The target is the short form salivary protein D7R3 of the mosquito Anopheles gambiae. Its binding site spans several helices and loops, with an acidic patch beside a largely hydrophobic surface. The binder is a 72-residue helical minibinder.

Target sequence: RQEETVEECERNIPASLKGRVCELRQYTPVQGKDMDSHMQCVLEVLGFVEDNGELVFQELLGVLKMVDPDGDHASSMKKCNAEAEKVDTSSKANTFYTCFLGTSSAQAFKYAVDYVELLRAGKLDMGTTFNAGQVSALMKQIDDGLCN

Starting binder: VSYLDRTPEEREARREDRRQFRRRLAQAQIDIIRENYPDNEELQAIADFLEANPDLSLPVIFAFRELVERLR

Structure prediction before any mutation:
């Protein structure tokens, strides 16, 4: 059993969340230990947190600057990483995630997560340069097929 | 909680998977350069650098993709 993609994290999602995958794909924050575990899987497979929940700051920042070069992403990341540093290891990823979705970097973060997952899942060719319209359209197609 | 149940071997396997993802991403850029721009010395030098440096971070790989787009 390998958790190499966000899709694999979803297939192994804790029982309390099984009926909510489509909701979670819309980036709806959820509190609780089951969501903490799920978000650790998600952010870890994307390479944005280590296995101990610590943010890989340079990695996430680099992807955010690639999808949105004009945003002040470092400030948003520092704020939310400070919140994550205050909590237990098991809650760090979901704490950062929830905080960051409330910042001005939220849209860039959704693009970053979507783009990297599409590459990892083999739904975009590995040579594909980020394009917001392409990523959005492909995610809508996938989500419509999953959630309708 | 579910990551707390993982063995050291499973944790290392995930770290290795992330390293391999970065290598595949860089290799895709190398392949594009080798196949499409065989006579472009600057692009071939970029492909050589990516090939010689297999453990680059995502930000660095993406920076090289942007550079290739500007030079082609």
């Amino acid at each position: 059993r390998q958790e190499e993609t966000v899709e694999e994290c979803e297939r192994n999602i804790p029982a309390s969340l099984k009926g909510r995958v489509c909701e979670l794909r819309q980036y709806t924050p959820v509190q609780g230990k089951d969501m903490d575990s799920h978000m650790q899987c998600v952010l870890e497979v994307l390479g944005f947190v280590e296995d101990n929940g610590e943010l890989v700051f340079q990695e996430l920042l680099g992807v955010l600057k690639m999808v949105d070069p004009d945003g002040d992403h470092a400030s948003s990341m520092k704020k939310c990483n400070a919140e994550a540093e205050k909590v237990d290891t098991s809650s760090k990823a979901n704490t950062f995630y929830t905080c960051f979705l409330g910042t001005s970097s939220a849209q860039a973060f959704k693009y970053a997560v979507d783009y990297v997952e599409l590459l990892r899942a083999g739904k975009l060719d590995m040579g594909t340069t980020f394009n917001a319209g392409q990523v959005s359209a492909l995610m809508k197609q996938i989500d419509d097929g999953l959630c309708n | 909680v579910s990551y707390l149940d993982r063995t050291p071997e499973e944790r290392e396997a995930r770290r290795e998977d992330r390293r391999q993802f970065r290598r595949r991403l860089a290799q895709a850029q190398i392949d594009i350069i080798r196949e499409n721009y065989p006579d472009n010395e600057e692009l071939q030098a970029i492909a050589d650098f990516l090939e010689a440096n297999p453990d680059l971070s995502l930000p660095v790989i993406f920076a090289f993709r942007e550079l290739v787009e500007r030079l082609r």

All structures and outcomes here are computed predictions, untested by experiment.

## Variant 1: A28I

Q: Ala28, in binder helix 1, rests against target Met126. What does the bulkier A28I do?

A: It is predicted to be neutral and is not kept. Ile28 meets the same methionine, and its extra carbons find no new partner.

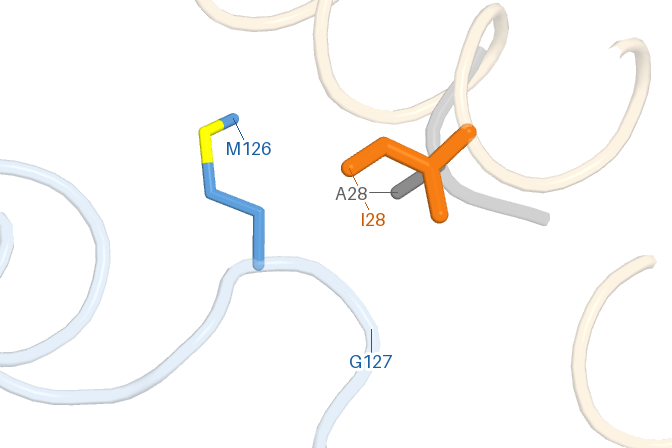
A28I beside target Met126 and Gly127, with the old side chain gray, the new one orange and target residues blue. The close-ups each come from a single predicted structure, whose polar contacts are dashed; some don't hold up in repeat predictions, and the text doesn't count them.

## Variant 2: Y3F

Q: Tyr3, in the binder's N-terminal loop, lies against target Gln40. What happens when Y3F removes its hydroxyl?

A: Predicted binding is improved, making this the best design so far. Phe3 keeps target Gln40 and adds Thr89 and Ser90, perhaps because the less polar ring settles more easily there.

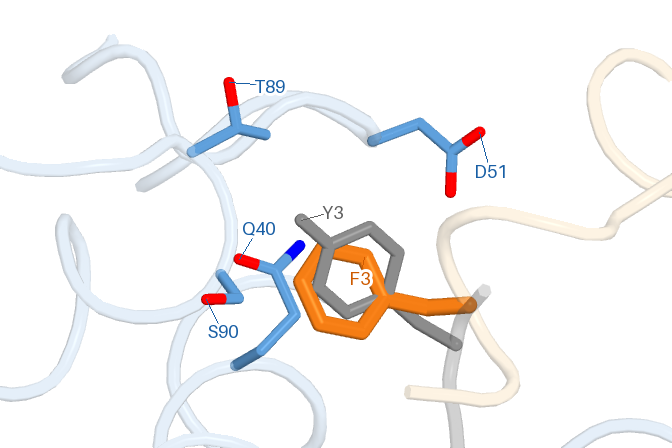
Y3F among target Gln40, Asp51, Thr89 and Ser90.

## Variant 3: F3N and P59V

Q: Binder Phe3 touches target Gln40, Thr89 and Ser90, while Pro59, in binder helix 3, touches target Glu59 and Gly62. How do F3N and P59V fare together?

A: The modelled interaction gets weaker, and both are dropped. Asn3 touches only target Ser37, and Val59 meets target Gln58 and Gly62. Losing the ring's packing is a plausible cause, but either substitution could be responsible.

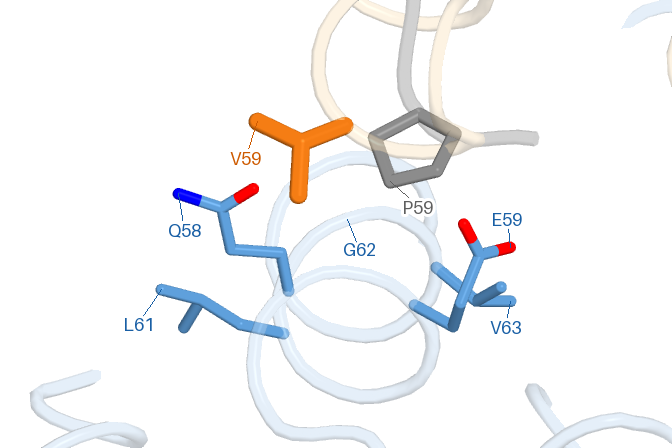
P59V near target Gln58, Glu59 and Gly62.

## Variant 4: R14L

Q: Arg14, in binder helix 1, contacts target Gln2 and forms salt bridges with target Glu3 and Glu44. What follows from R14L?

A: This variant is predicted to bind more weakly, so arginine stays. Leu14 lies against target Glu4, Glu44 and Val45, but hydrophobic contact probably cannot replace charge pairing in such acidic surroundings.

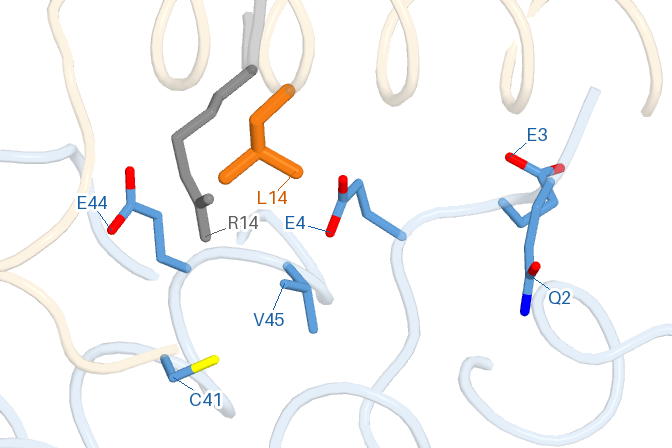
R14L among target Gln2, Glu3, Glu4, Glu44 and Val45.

## Variant 5: R18Q

Q: One turn along, binder Arg18 pairs with the charge of target Glu44 and hydrogen-bonds to its backbone. What is the effect of R18Q?

A: Predicted binding is essentially unchanged, and Arg18 is retained. Gln18 hydrogen-bonds to target Arg120 and to the backbone of target Glu44 and Val45, which may offset the lost salt bridge.

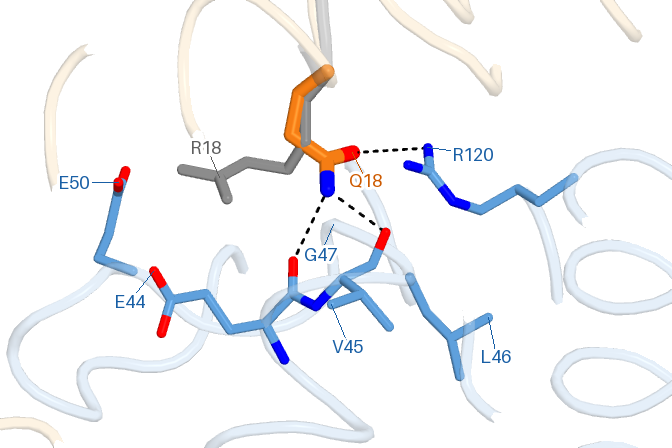
R18Q near target Glu44, Val45 and Arg120.

## Variant 6: S57T

Q: Ser57, in a binder loop, only grazes target Glu59. Does the methyl group added by S57T matter?

A: The substitution is predicted to be neutral and is left behind. Thr57 is just as marginal, which suggests that neither side chain contributes much.

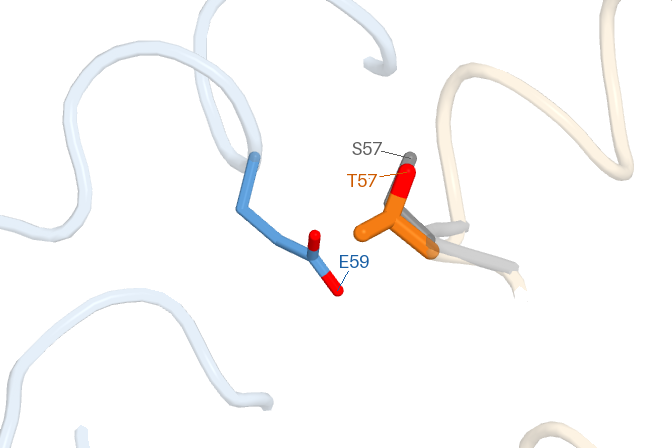
S57T beside target Glu59.

## Variant 7: R11K

Q: Arg11, in binder helix 1, forms a salt bridge with target Asp51. How does R11K, which preserves the charge, compare?

A: It is inferior by the score and is discarded. Lys11 still touches target Asp51, but the salt bridge is gone. Arginine's longer reach and broad guanidinium group probably suit this pairing better.

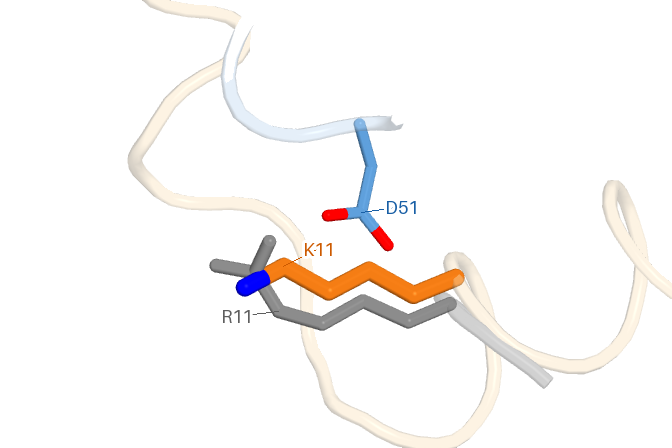
R11K beside target Asp51.

## Variant 8: L25D

Q: Leu25, in binder helix 1, sits against target Met126. What does L25D do?

A: Predicted binding is reduced, so leucine remains. Asp25 keeps the methionine contact and gains a hydrogen bond to the backbone of target Gly127, while binder Arg18 loses target Glu44. Stripping water from a charge beside methionine likely costs more than the new bond returns.

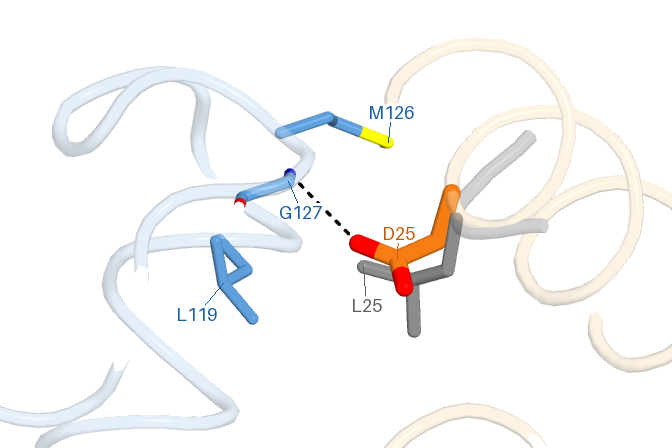
L25D near target Leu119, Met126 and Gly127.

## Variant 9: L4D and F62K

Q: Binder loop residue Leu4 touches target Thr89, and Phe62, in binder helix 3, nestles against target Val63, Met66 and Tyr115. What happens when L4D and F62K make both charged?

A: The pair is predicted to be strongly deleterious and is rejected. The binder shifts on the target, Asp4 has no stable partner, and Lys62 lies against target Lys65, Met66 and Pro69. Losing a hydrophobic anchor probably matters most, though the two effects cannot be separated.

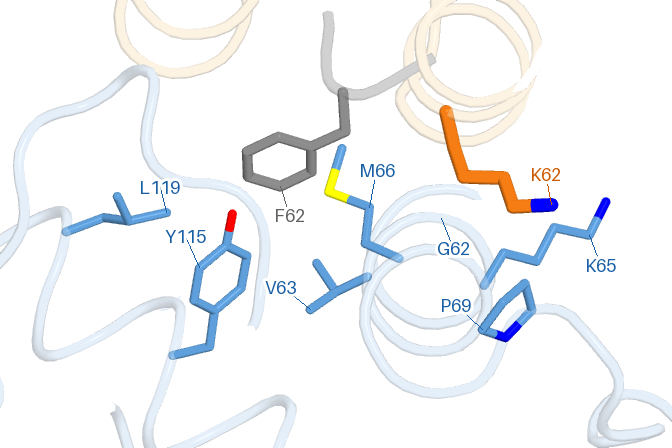
F62K among target Val63, Lys65, Met66, Pro69 and Tyr115.

## Variant 10: A13L

Q: Ala13, in binder helix 1, hydrogen-bonds through its backbone to target Gln2. What comes of A13L?

A: The modelled interaction holds about level, and alanine stays. Leu13 makes no lasting contact with the target, so this position appears peripheral.

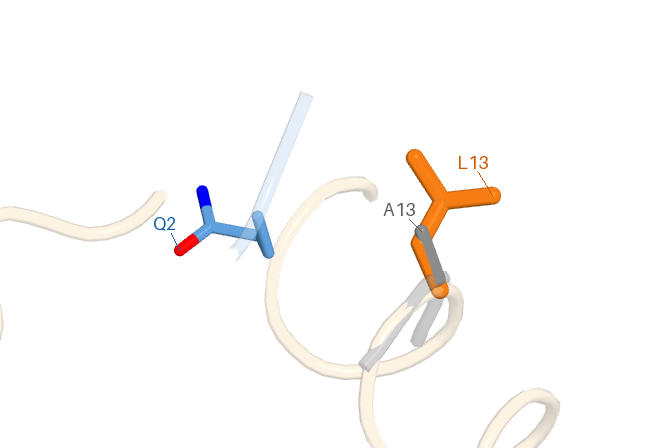
A13L near target Gln2.

## Variant 11: A28M

Q: Binder Ala28 still touches target Met126. How does the long, flexible side chain of A28M fare?

A: It is predicted to be deleterious and is not adopted. Met28 touches that same methionine, so the local contacts do not explain why it differs from isoleucine. Farther away, binder Arg14 changes partners, which may contribute.

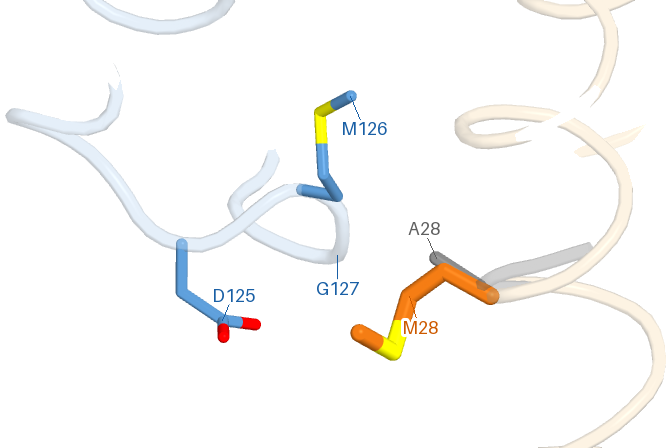
A28M beside target Asp125, Met126 and Gly127.

## Variant 12: R6Y

Q: Arg6, in the binder's N-terminal loop, makes a salt bridge with target Glu44. What does R6Y bring?

A: The modelled interaction weakens, and arginine is kept. Tyr6 merely brushes target Gln2 and Cys41, and the loop loses its packing against target Thr89 and Ser90. The salt bridge may help hold this loop in place.

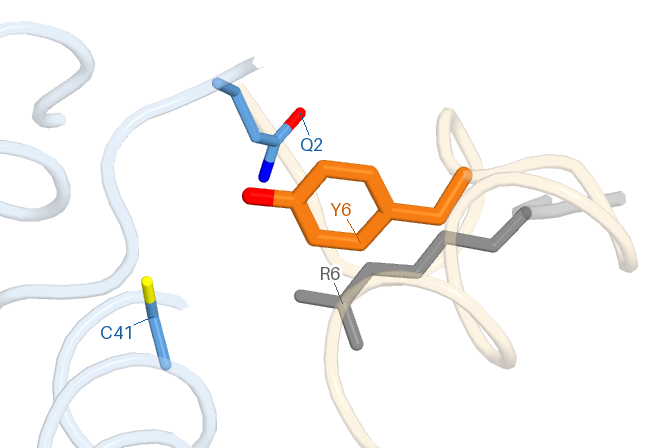
R6Y near target Gln2 and Cys41, with the old binder superimposed on the new pose.

## Variant 13: F21W and P59Y

Q: Phe21, in binder helix 1, contacts target Val116, Leu119, Arg120 and Met126, while binder Pro59 meets target Glu59 and Gly62. What if F21W and P59Y enlarge both?

A: Predicted binding is about unchanged, and neither is carried forward. Trp21 loses target Leu119. Tyr59 spreads over target Gln58, Leu61, Gly62 and Lys65, hydrogen-bonding to the lysine. A loss and a gain may cancel, or both substitutions may simply be tolerated.

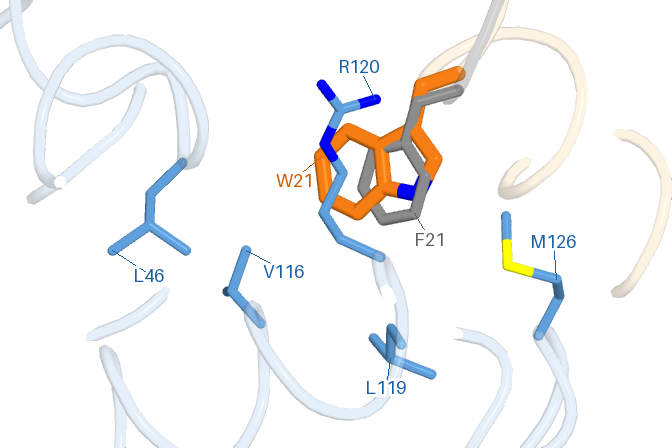
F21W among target Val116, Leu119, Arg120 and Met126.

## Variant 14: L58M

Q: Leu58, in binder helix 3, touches target Glu59 and Val63, and its backbone hydrogen-bonds to that glutamate. How does L58M compare?

A: It is predicted to bind slightly more tightly and becomes the best design so far. Met58 preserves the glutamate contacts and trades target Val63 for Val116. Its unbranched chain may fit this hydrophobic surface a little better.

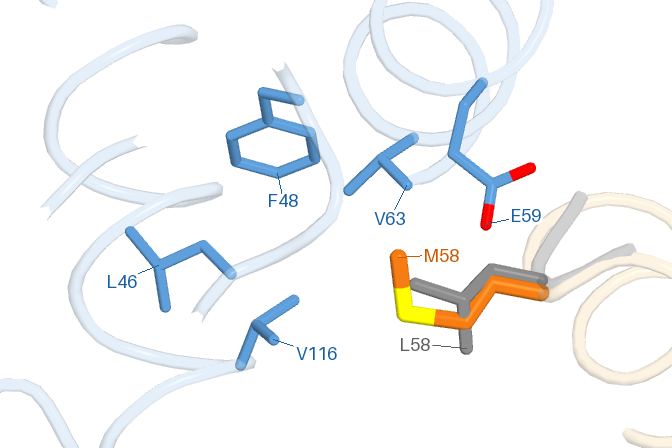
L58M among target Glu59, Val63 and Val116.

## Variant 15: R15Y

Q: Arg15, in binder helix 1, forms another salt bridge with target Asp51. What is the result of R15Y?

A: The substitution is predicted to be neutral and is not retained. Tyr15 only skims target Glu50 and Asp51. This bridge seems dispensable, possibly because binder Arg11 already pairs with the same aspartate.

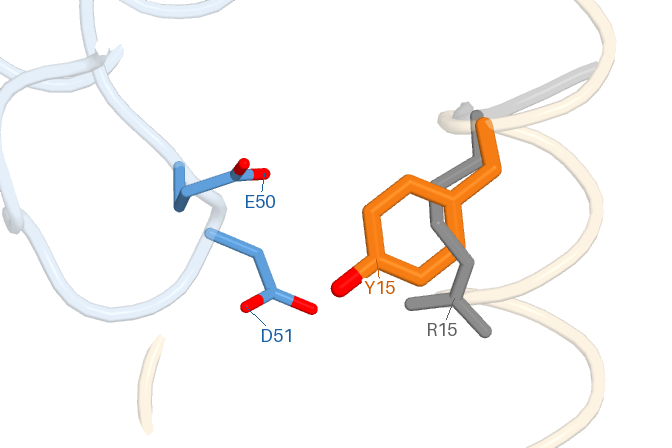
R15Y beside target Glu50 and Asp51.

## Variant 16: V1Y and F62L

Q: Val1, at the binder's tip, touches target Ser37 and Ser90, and binder Phe62 now contacts target Val63, Met66, Tyr115 and Leu119. What do V1Y and F62L do together?

A: Predicted binding is reduced, and both are set aside. Tyr1 hardly reaches target Ser37, and Leu62 makes only glancing contact with target Val63, Met66 and Tyr115. Leucine may be too small to replace the ring, although V1Y could share the blame.

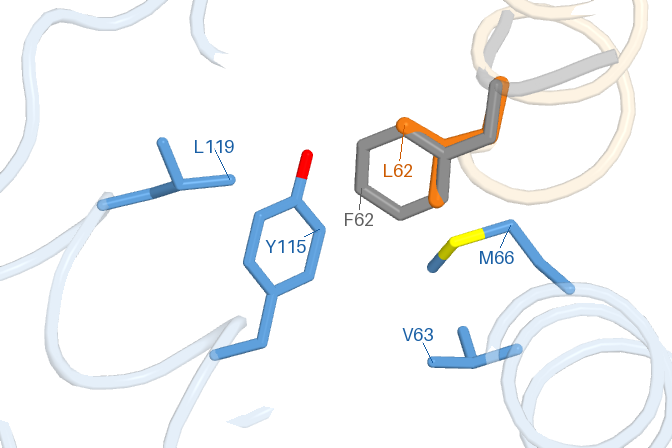
F62L among target Val63, Met66, Tyr115 and Leu119.

## Variant 17: R65Q and E66Q

Q: In binder helix 3, Arg65 touches target Gly127 and hydrogen-bonds to target Tyr115 and the backbone of Met126 and Thr128. Binder Glu66 grazes target Met66. What happens when R65Q and E66Q remove both charges?

A: The pair is slightly superior by the score and joins the best design so far. Gln65 keeps the bond to target Tyr115 and leans on target Thr129, which gains a hydrogen bond from binder Glu69. Gln66 remains marginal. The helix may sit more comfortably against this target loop, but neither substitution can be credited alone.

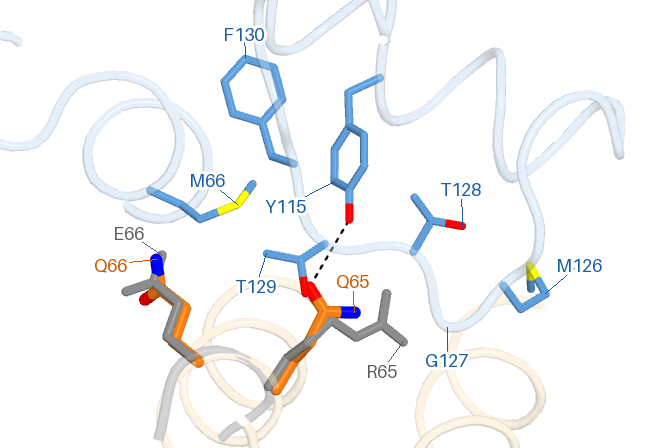
R65Q and E66Q near target Met66, Tyr115 and the loop from Met126 to Phe130.

## Variant 18: F3Y

Q: Binder Phe3 now touches target Gln40 and Ser90. What does restoring the hydroxyl with F3Y do?

A: Predicted binding is about the same, so phenylalanine stays. Tyr3 moves to target Asp51 and Asn52, while binder Ser2 packs against target Ser37 and Gln40. This rearrangement may compensate, suggesting that phenylalanine's earlier advantage depends on context.

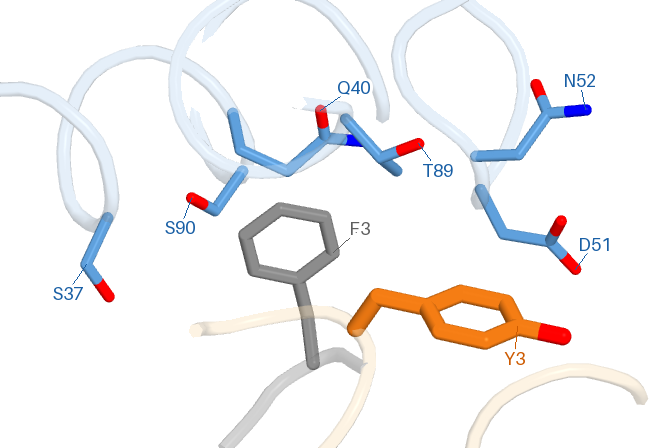
F3Y among target Gln40, Asp51, Asn52 and Ser90.

## The resulting design

The best design overall carries Y3F, L58M, R65Q and E66Q, and its predicted binding is greatly improved over the start, with a confidently modelled interface.

Final binder: VSFLDRTPEEREARREDRRQFRRRLAQAQIDIIRENYPDNEELQAIADFLEANPDLSMPVIFAFQQLVERLR

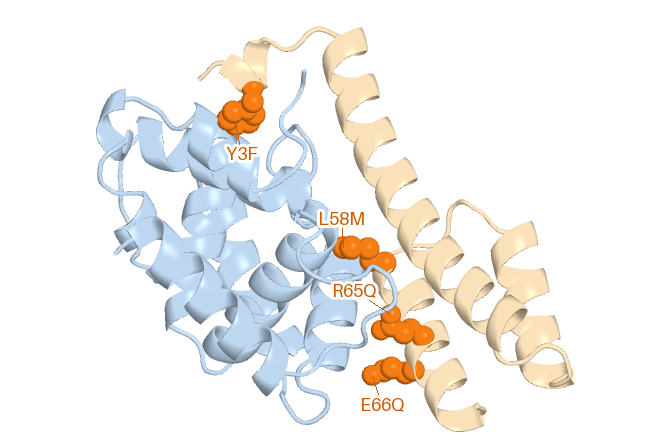
The whole complex, with the target pale blue, the binder pale orange and the substituted side chains as orange spheres.

## What this target wants

Facing the target's acidic patch of Glu3, Glu44 and Asp51, the predictions favor arginine at binder positions 6, 11 and 14. Even lysine falls short at 11, whereas positions 15 and 18 each tolerate an uncharged replacement.

Across the target's hydrophobic surface of Val63, Met66, Tyr115, Val116, Leu119 and Met126, they favor an aromatic ring at binder position 21, leucine at 25, methionine narrowly at 58, and phenylalanine at 62. The evidence for 21 and 62 comes from contacts and paired substitutions. At the edges, they favor an aromatic residue at binder position 3 and, slightly, glutamines together at 65 and 66.

The predictions argue against putting charge at binder position 25 and probably 62, against methionine at 28, and against giving up the key salt bridges for bulk. Larger side chains at binder positions 13, 28 and 57 bring no predicted gain.